Target: a bacterial TNase-like domain-containing protein, possibly a single domain of it: MSKGKVTRVIDGDTFKVKGGKAIRLANVRAPELGTQGGAKARNELNERIGGKTISYNTAGKSYGRDVANVKVAGKSVNQAMRNKGYVNKGK

Starting antibody Fv, with VH and VL each numbered sequentially: VH: EVQLLESGGGLVQPGGSLRLSCAASGFTFSLYDMSWVRQAPGKGLEWVSAIYANGRNTYYADSVKGRFTISRDNSKNTLYLQMNSLRAEDTAVYYCAREPLGVAYVLELWGRGTLVTVSS VL: QSVLTQPPSVSAAPGQKVTISCSGSSSVTEYNSFSWYQQLPGTAPKLLIYDNSKRPSGIPDRFSGSKSGTSATLGITGLQTGDEADYYCGTDGDDSNSLVFGGGTKLTVL

A model of the two together, with the target as the first chain:
Amino acid sequence: MSKGKVTRVIDGDTFKVKGGKAIRLANVRAPELGTQGGAKARNELNERIGGKTISYNTAGKSYGRDVANVKVAGKSVNQAMRNKGYVNKGK
Amino acid sequence: EVQLLESGGGLVQPGGSLRLSCAASGFTFSLYDMSWVRQAPGKGLEWVSAIYANGRNTYYADSVKGRFTISRDNSKNTLYLQMNSLRAEDTAVYYCAREPLGVAYVLELWGRGTLVTVSS
Amino acid sequence: QSVLTQPPSVSAAPGQKVTISCSGSSSVTEYNSFSWYQQLPGTAPKLLIYDNSKRPSGIPDRFSGSKSGTSATLGITGLQTGDEADYYCGTDGDDSNSLVFGGGTKLTVL
């Protein structure tokens, strides 16, 4: 279990923590940032984690990022984003 | 085409205030994070402040924290920097800059700058 | 002193290659991506390289970037007199809410 202060929300499924490490939410798929849906997803992730200290367990790597299960205040961020519909469809 | 144009620079006394504006055109301003960067005469670049596209998340260099306020009005395609309690060391050309989508801490588009001189 | 260290100046003849280094001082830069900016005399900076090695549209491929550990390198081949400028590297700061720049390198083409 690792902890990190969120310094920048990149898009609806990716953020950076203090020290520069990029973290991608495992099992979350947000629309591309340049779309209205992508901007909305980014804002929703930012409302949950922006400027906060989060805890995470790394589940893998993708494109130089840690793919992780993330919690804030003991609650899954991954599940909160999936509940908003940010998932792979047709799985 | 795609442009950023700063205005509002000028001569001001120490302890005074000044508000800079940056007019954006040719792109969907409300999608992009924005920054201010300054450059003292004959010196290097110094990042000053940044704001998210949503207008709510703001960040400041330690040298300006508590004195400067970044804001934006997405309906007017305009970025602002309110500068209070100005000091001689705030003298610089101030640049407005746009970050690319999905890439943090990078400034892809720069305005021409506006000069702020803080002198008695 | 800057968190990022660059040589104050470099020079080379037209047509030659030059490299400009940018080094960080801390293990926190292990994860950082570097960017490079060109500032021609009397003008605003322009982005040359981001994410260590990517070129934005309109930047010729004679400009290249790389990263090794906490150090980044800008390479310029086929030097032209119009390349005389100040060059700045940039990355996340030690306080991760900041962008930091190197002190700048003046390139002279003689």

All structures and outcomes here are computed predictions, and none rests on a measured affinity.

## Trial 1

What do you predict for target engagement after VH p.Tyr52Ser + VH p.Leu101Arg + VL p.Asn32Leu, taking the starting design as the reference?

Result: Much weaker predicted engagement, with no reliable pose. In the reference, VH Tyr52 in CDR-H2 lies against target Arg8 and Arg42 and hydrogen-bonds to the Val9 backbone. Serine is probably too short to do either. The other two positions only graze the target, though their edits may contribute.

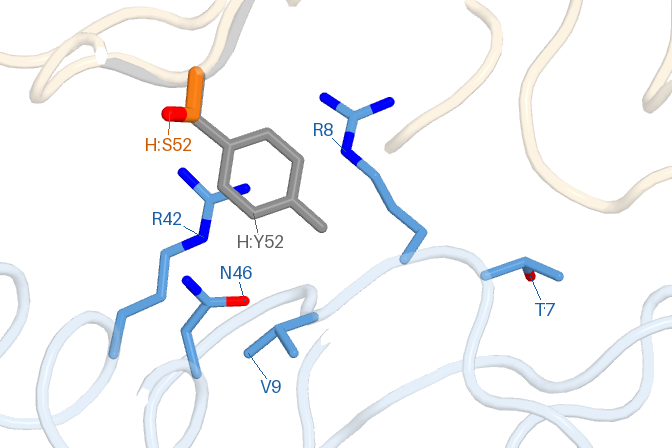
VH p.Tyr52Ser overlaid on the reference pose near target Arg8, Val9 and Arg42, with the old side chain gray, the new one orange and target residues blue. Throughout, dashed lines are the polar contacts of just the one model drawn; a bond that most other predictions lack is treated as absent in the text.

## Trial 2

Does the VH p.Tyr52Arg + VH p.Tyr59Phe + VL p.Tyr31Glu variant bind more tightly than the reference?

Result: No; predicted binding is far weaker, and the placement is uncertain. Arginine at VH 52 may be repelled by the two target arginines. Glutamate also removes the CDR-L1 ring that rests on target Gly20 and Lys21. VH Tyr59 had only brushed target Thr7.

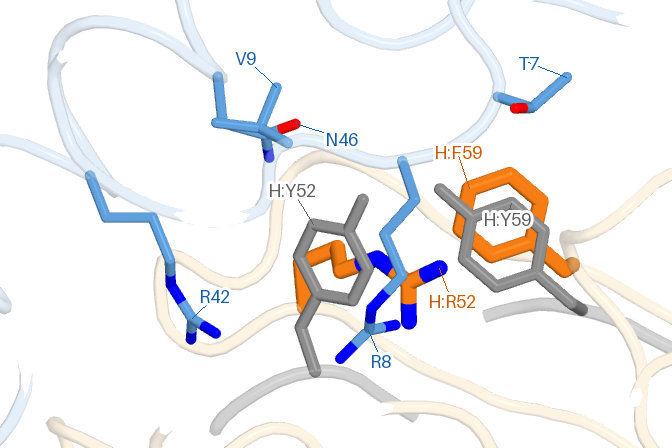
VH p.Tyr52Arg + VH p.Tyr59Phe with target Thr7, Arg8 and Arg42.

## Trial 3

Describe how the VH p.Leu31Met + VH p.Leu101Ile + VL p.Asp92His variant binds compared with the reference.

Result: It is predicted to bind much more weakly, without a dependable pose. Both leucines make only glancing contact around target Gly34. The likelier cost is in CDR-L3, where histidine removes the negative charge that pairs VL Asp92 with target Lys16.

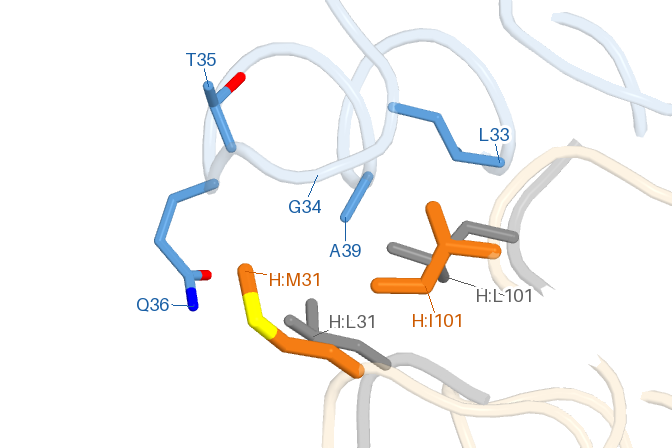
VH p.Leu31Met + VH p.Leu101Ile near target Leu33, Gly34 and Ala39.

## Trial 4

If you tried VH p.Leu31Thr + VH p.Asp33Ile + VH p.Tyr52Asp, what would you anticipate?

Result: A steep predicted decline, with no trustworthy complex. VH Asp33 in CDR-H1 forms salt bridges to target Arg8 and Arg42, which isoleucine cannot make. A new acid at VH 52 does not rescue the set, perhaps because it costs the tyrosine's packing.

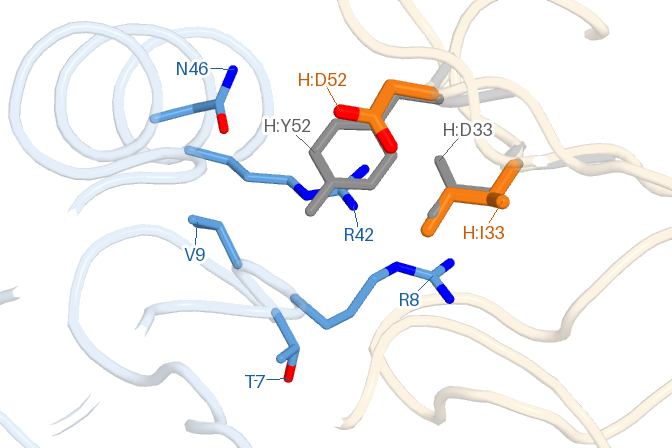
VH p.Tyr52Asp + VH p.Asp33Ile overlaid on the reference pose beside target Arg8 and Arg42.

## Trial 5

Predict the consequence of VH p.Asn57Lys + VL p.Asn32Glu + VL p.Asn97Leu for target engagement.

Result: Engagement is expected to be far weaker, and no pose is convincing. VH Asn57 in CDR-H2 hydrogen-bonds to Asn46 on a target helix. Lysine may disrupt that bond while adding positive charge against a basic surface. The two VL asparagines have only marginal contacts, which explain little.

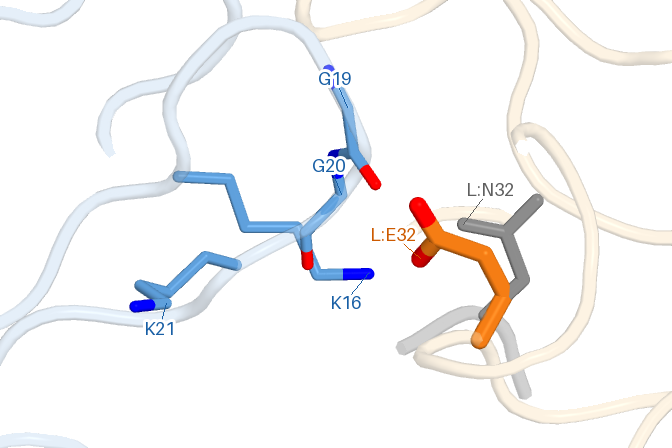
VL p.Asn32Glu overlaid on the reference pose near target Gly19, Gly20 and Lys21.

## Trial 6

Is binding tighter with VH p.Asp33Ala + VH p.Leu101Arg + VL p.Ser96His?

Result: No; it is predicted to be much weaker, with the orientation unresolved. Alanine gives up the VH Asp33 salt bridges, and arginine brings a charge near hydrophobic target Leu33. Histidine may also crowd the spot where VL Ser96 sits against target Thr7 and Lys18.

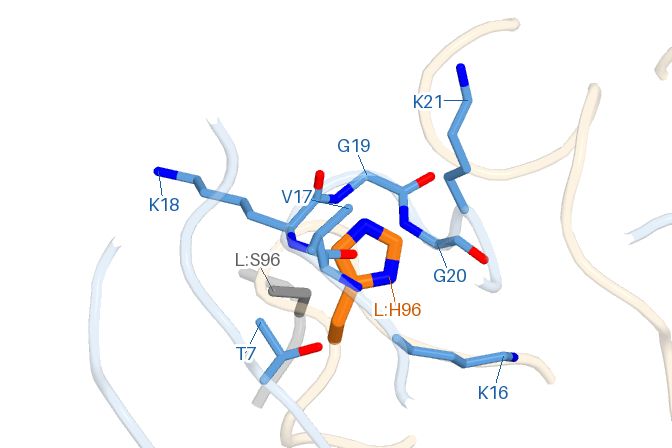
VL p.Ser96His overlaid on the reference pose near target Thr7 and Lys18.

## Trial 7

How does the VH p.Tyr59Ala + VH p.Tyr105Ser + VL p.Ser96Pro variant compare with the reference?

Result: It binds more weakly in the prediction. VH Tyr105 in CDR-H3 packs against target Arg8, whereas serine hardly reaches it, a plausible cost. VH Ala59 has no lasting contact. VL Pro96 meets target Lys5 instead of Thr7 and Lys18, and VL Asn97 gains a backbone-to-backbone hydrogen bond with Thr7, suggesting a shifted fit.

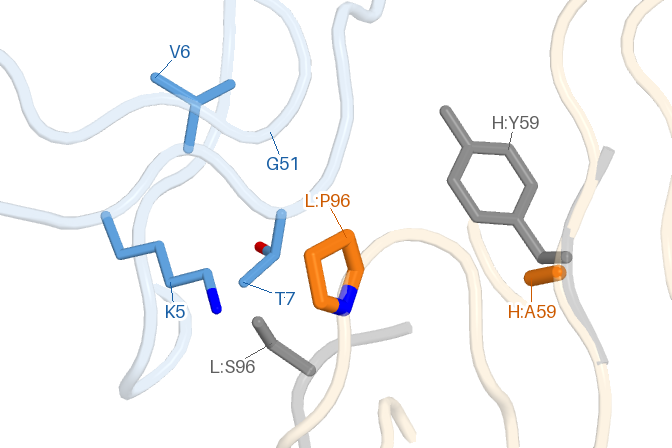
VL p.Ser96Pro + VH p.Tyr59Ala near target Lys5 and Thr7, with the old binder overlaid on the new pose.

## Trial 8

What would you anticipate from VH p.Tyr52His + VH p.Gly102Arg + VH p.Tyr105Gly?

Result: A large predicted decline, leaving the binding mode uncertain. Both tyrosines that lie against target Arg8 are replaced, one by a smaller ring and one by no side chain. Arginine also adds bulk where VH Gly102 skims target Ile10 and Leu33. Any of these could matter.

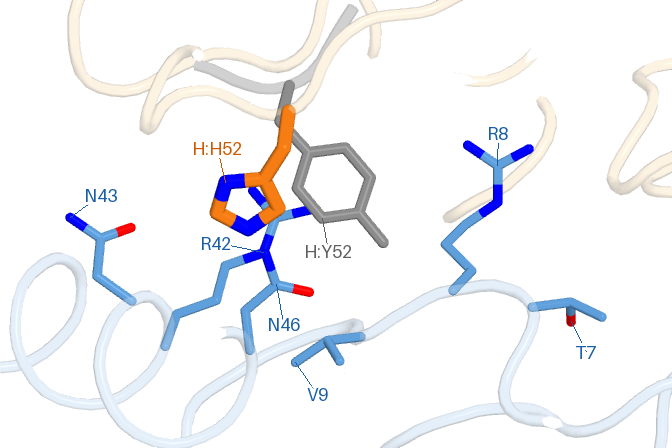
VH p.Tyr52His among target Arg8, Val9 and Arg42.

## Trial 9

How do you expect VH p.Tyr52Trp + VH p.Tyr105Leu + VL p.Val28Ile to affect engagement?

Result: Weaker predicted engagement, again without a secure pose. Tryptophan keeps an aromatic face for the target arginines but lacks the hydroxyl suited to the Val9 backbone. Leucine removes the other ring on target Arg8. VL Val28 had merely grazed target Gly19.

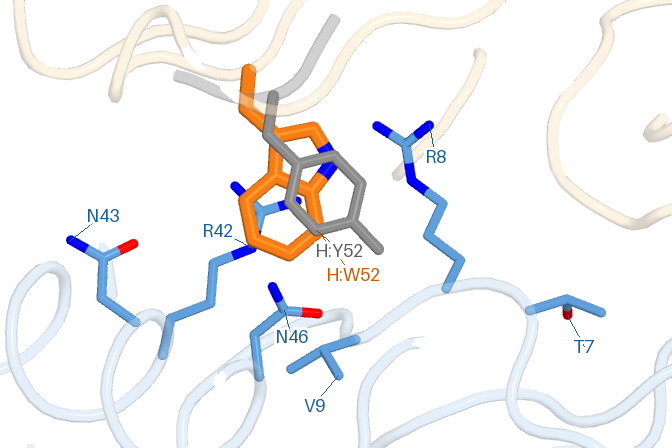
VH p.Tyr52Trp near target Arg8, Val9 and Arg42.

## Trial 10

Does VH p.Ala53Gly + VH p.Gly102Ala + VL p.Tyr31Met tighten binding?

Result: No; modelled binding is far weaker, and no placement is credible. Flexible methionine may cover target Gly20 and Lys21 less well than tyrosine. The VH positions make little contact, but adding or removing glycine can alter a loop's shape. The contacts do not settle the cause.

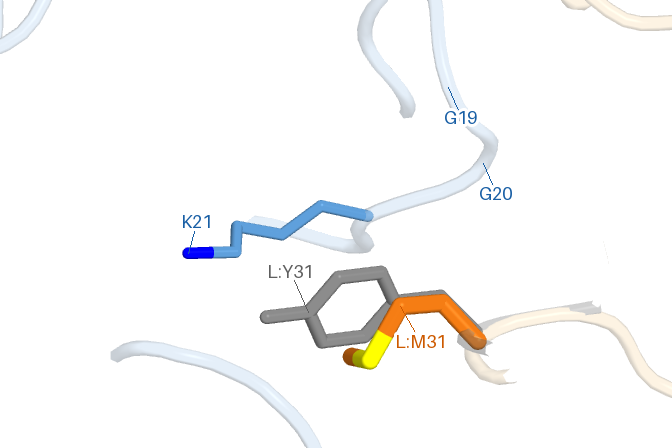
VL p.Tyr31Met overlaid on the reference pose beside target Gly20 and Lys21.

## Trial 11

Describe the binding of the VH p.Ala104Val + VH p.Tyr105Phe + VL p.Asp92Glu variant relative to the reference.

Result: It is predicted to bind more tightly and becomes the reference, with all three edits carried forward. VH Phe105 still packs on target Arg8, so the hydroxyl appears dispensable, and VL Glu92 keeps the salt bridge to target Lys16. VH Val104 trades alanine's packing on Arg8 for light contact with Arg8, Ile10 and Lys16.

Target Arg8 also gains packing from VH Tyr59 and a hydrogen bond from the VL Asn97 backbone, while losing its salt bridge to VH Asp33. No single edit can be credited.

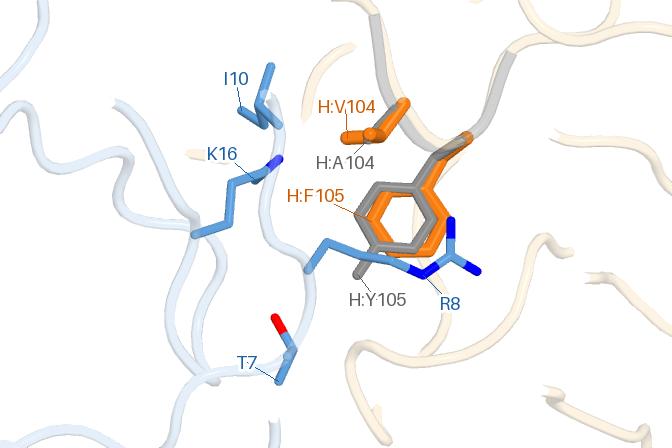
VH p.Tyr105Phe + VH p.Ala104Val with target Arg8, Ile10 and Lys16.

## Trial 12

If you tried VH p.Asp33Glu + VH p.Glu99Tyr + VL p.Asn97Ser, what would you anticipate?

Result: A sharp predicted decline, with no well-defined complex. Glutamate keeps the charge at VH 33, but its length may misalign the salt bridge to target Arg42. Tyrosine removes an acid near target Arg8, although VH Glu99 now only brushes it. Serine could in principle retain the backbone bond at VL 97.

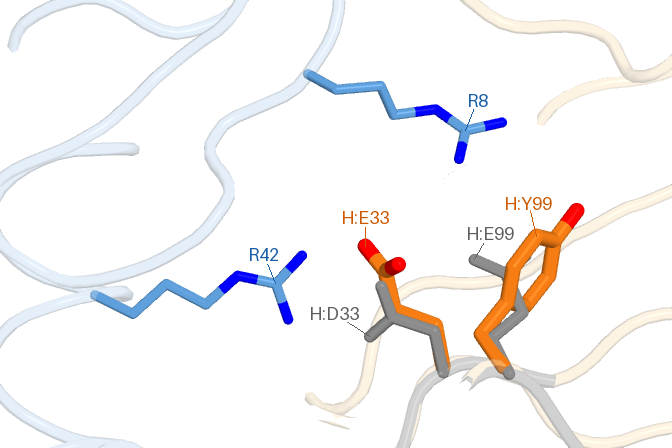
VH p.Asp33Glu + VH p.Glu99Tyr overlaid on the reference pose near target Arg8 and Arg42.

## Trial 13

Predict the effect of VH p.Tyr52Phe + VH p.Gly102Arg + VL p.Asp94Glu on engagement.

Result: Much weaker computed engagement, and the pose is unreliable. Phenylalanine cannot hydrogen-bond to the target Val9 backbone, and arginine may be too large and polar beside target Ile10 and Leu33. The VL edit preserves a charge at the fringe, by target Lys18.

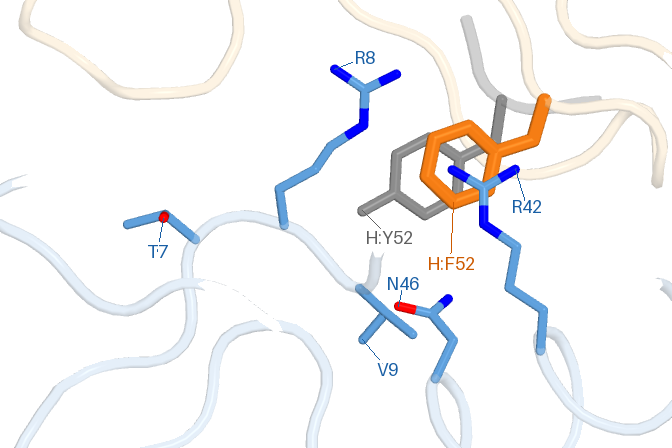
VH p.Tyr52Phe near target Arg8, Val9 and Arg42.

## Trial 14

Does the VL p.Tyr31His + VL p.Ser98Tyr + VL p.Leu99Ala variant bind more tightly than the reference?

Result: No; binding is expected to be far weaker, with no settled placement. Only VL Tyr31 has steady target contacts, and histidine may cover Gly20 and Lys21 less well. The other edits could act indirectly by reshaping CDR-L3.

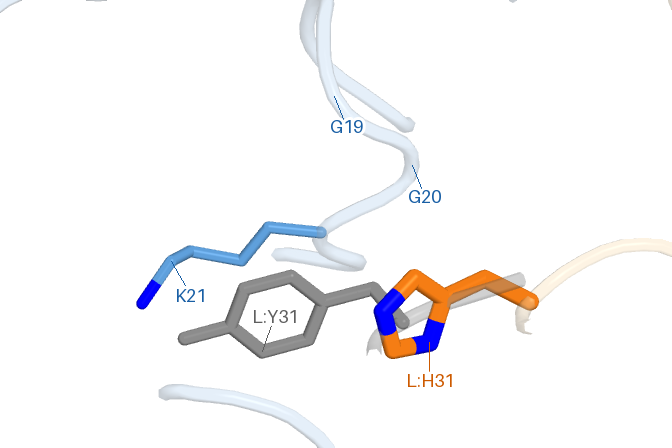
VL p.Tyr31His beside target Gly20 and Lys21.

## Trial 15

How does binding of the VL p.Tyr31Asn + VL p.Asn32Asp + VL p.Ser96Arg variant compare?

Result: It is much weaker in the model, which yields no dependable pose. In the current reference, VL Ser96 lies against target Thr7 and Lys18 and hydrogen-bonds with Thr7 and the Gly19 backbone. Arginine could crowd this site and repel Lys18. The VL Tyr31 ring is also gone, while VL Asn32 has no stable contact to lose.

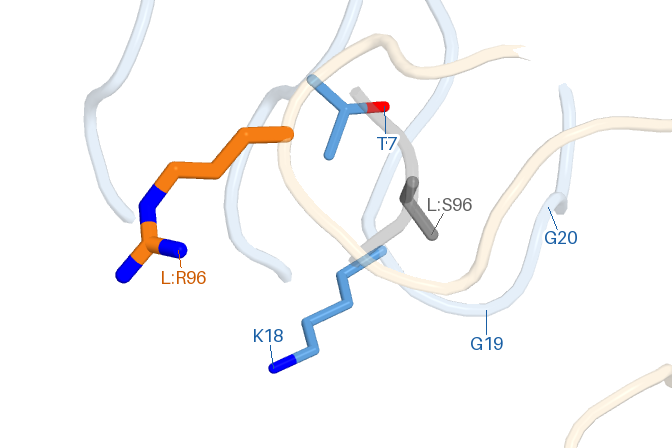
VL p.Ser96Arg overlaid on the reference pose near target Thr7, Lys18 and Gly19.

## Trial 16

What outcome would you anticipate from VH p.Tyr52Phe + VL p.Tyr31Leu + VL p.Ser96Gly?

Result: A predicted decline. VH Phe52 packs on target Arg8, Arg42 and Asn46 but loses the bond to Val9. VL Leu31 still covers target Gly20 and Lys21, and VH Val104 gains packing on Arg8. VL Gly96 gives up serine's hydrogen bonds and just grazes target Thr7. With much of the packing preserved, lost hydrogen bonding is one possible cause.

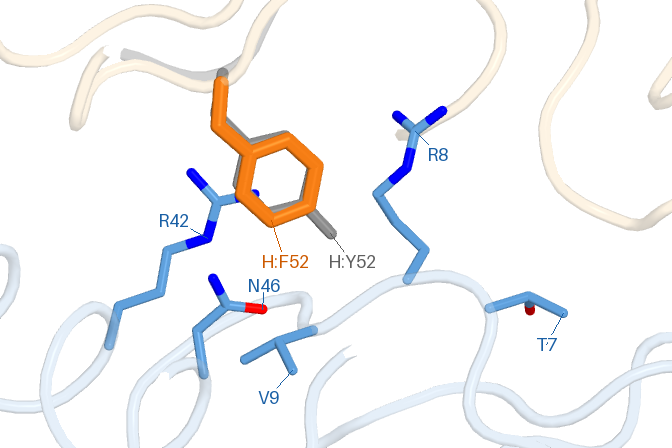
VH p.Tyr52Phe with target Arg8, Val9, Arg42 and Asn46.

## Trial 17

Predict the consequence of VH p.Asp33Tyr + VH p.Gly102Leu + VL p.Tyr31Ser for engagement.

Result: Far weaker predicted engagement, despite new contacts. VH Tyr33 packs on target Arg8 and Arg42 and hydrogen-bonds to Asn46 and the Val9 backbone. VH Tyr52 leaves Val9 and Arg42 for the target's Thr7 backbone and Asn46. VH Leu102 packs on target Leu33, and VL Ser31 bonds to the target Gly19 backbone. These gains may not repay the lost salt bridge to Arg42 and the lost packing on Gly20 and Lys21.

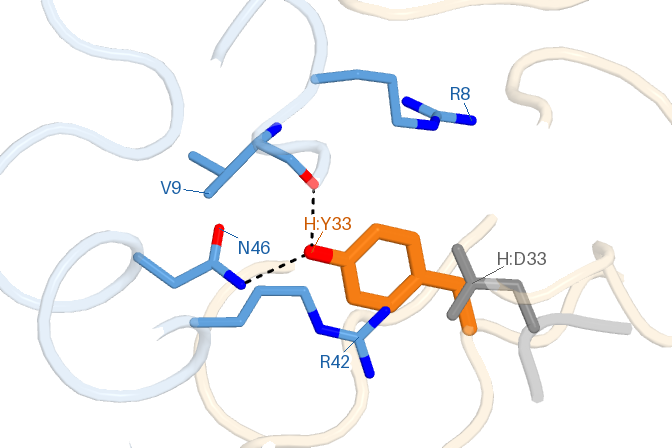
VH p.Asp33Tyr among target Arg8, Val9, Arg42 and Asn46.

## Trial 18

Is the VH p.Ala53Asn + VH p.Tyr59His + VL p.Ser96Gly variant a tighter binder than the reference?

Result: Yes, it is predicted to bind more tightly and becomes the reference. VH Asn53 hydrogen-bonds to target Arg42, which alanine only brushed. VH Leu31 gains packing on target Gln36, and VH Val104 on Arg8. Meanwhile VH His59 and VL Asn97 lose their hold on Arg8, and VL Gly96 scarcely meets target Thr7.

The new bond to Arg42 may help, but it is not tested alone. Because VL Gly96 appears both here and in trial 16, serine's hydrogen bonds seem dispensable.

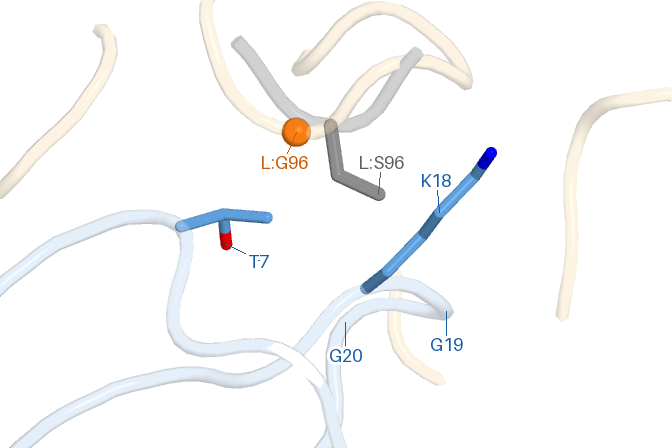
VL p.Ser96Gly near target Thr7, Lys18 and Gly19.

## The overall best design

The trial 18 design is the best, with a confidently modelled interface and far better predicted binding than the start. It carries VH p.Ala53Asn + VH p.Tyr59His + VH p.Ala104Val + VH p.Tyr105Phe + VL p.Asp92Glu + VL p.Ser96Gly.

Final sequence: VH: EVQLLESGGGLVQPGGSLRLSCAASGFTFSLYDMSWVRQAPGKGLEWVSAIYNNGRNTHYADSVKGRFTISRDNSKNTLYLQMNSLRAEDTAVYYCAREPLGVVFVLELWGRGTLVTVSS VL: QSVLTQPPSVSAAPGQKVTISCSGSSSVTEYNSFSWYQQLPGTAPKLLIYDNSKRPSGIPDRFSGSKSGTSATLGITGLQTGDEADYYCGTEGDDGNSLVFGGGTKLTVL

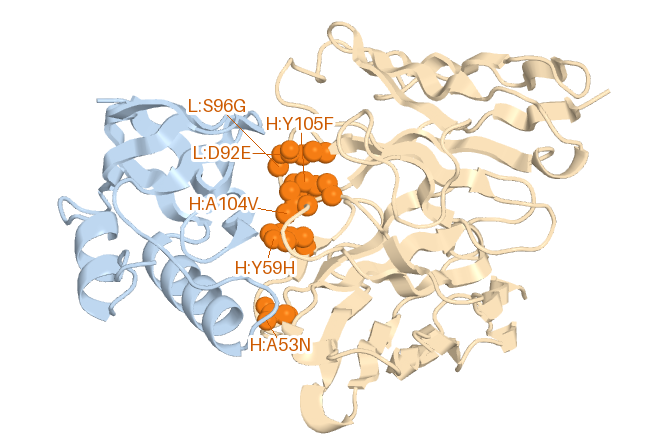
The final complex, with the target pale blue, the binder pale orange and side chains that differ from the start as orange spheres.

## What this target wants

The predictions favor acids and aromatic rings around the target's strand residue Arg8 and helix residue Arg42. In the final design, VH Asp33 forms salt bridges to both and VH Glu99 to Arg8. VH Tyr52 packs on both while bonding to the Val9 backbone, and VH Val104 and Phe105 add nonpolar cover for Arg8. Neutral amides at VH 53 and 57 hydrogen-bond to target Arg42 and Asn46.

Around this core, the models favor an acid at VL 92 for target Lys16, tyrosine at VL 31 over target Gly20 and Lys21, and a small residue at VL 96. VH Leu31 and Leu101 pack against the target's Leu33 to Gln36 stretch.

The predictions argue against adding arginine or lysine opposite this basic surface, removing the paired acids, or losing the ring at VH 105. Every trial replacing VH Asp33, VH Tyr52, VH Gly102 or VL Tyr31 fares worse, although edits always come in groups, so each position's importance remains an inference.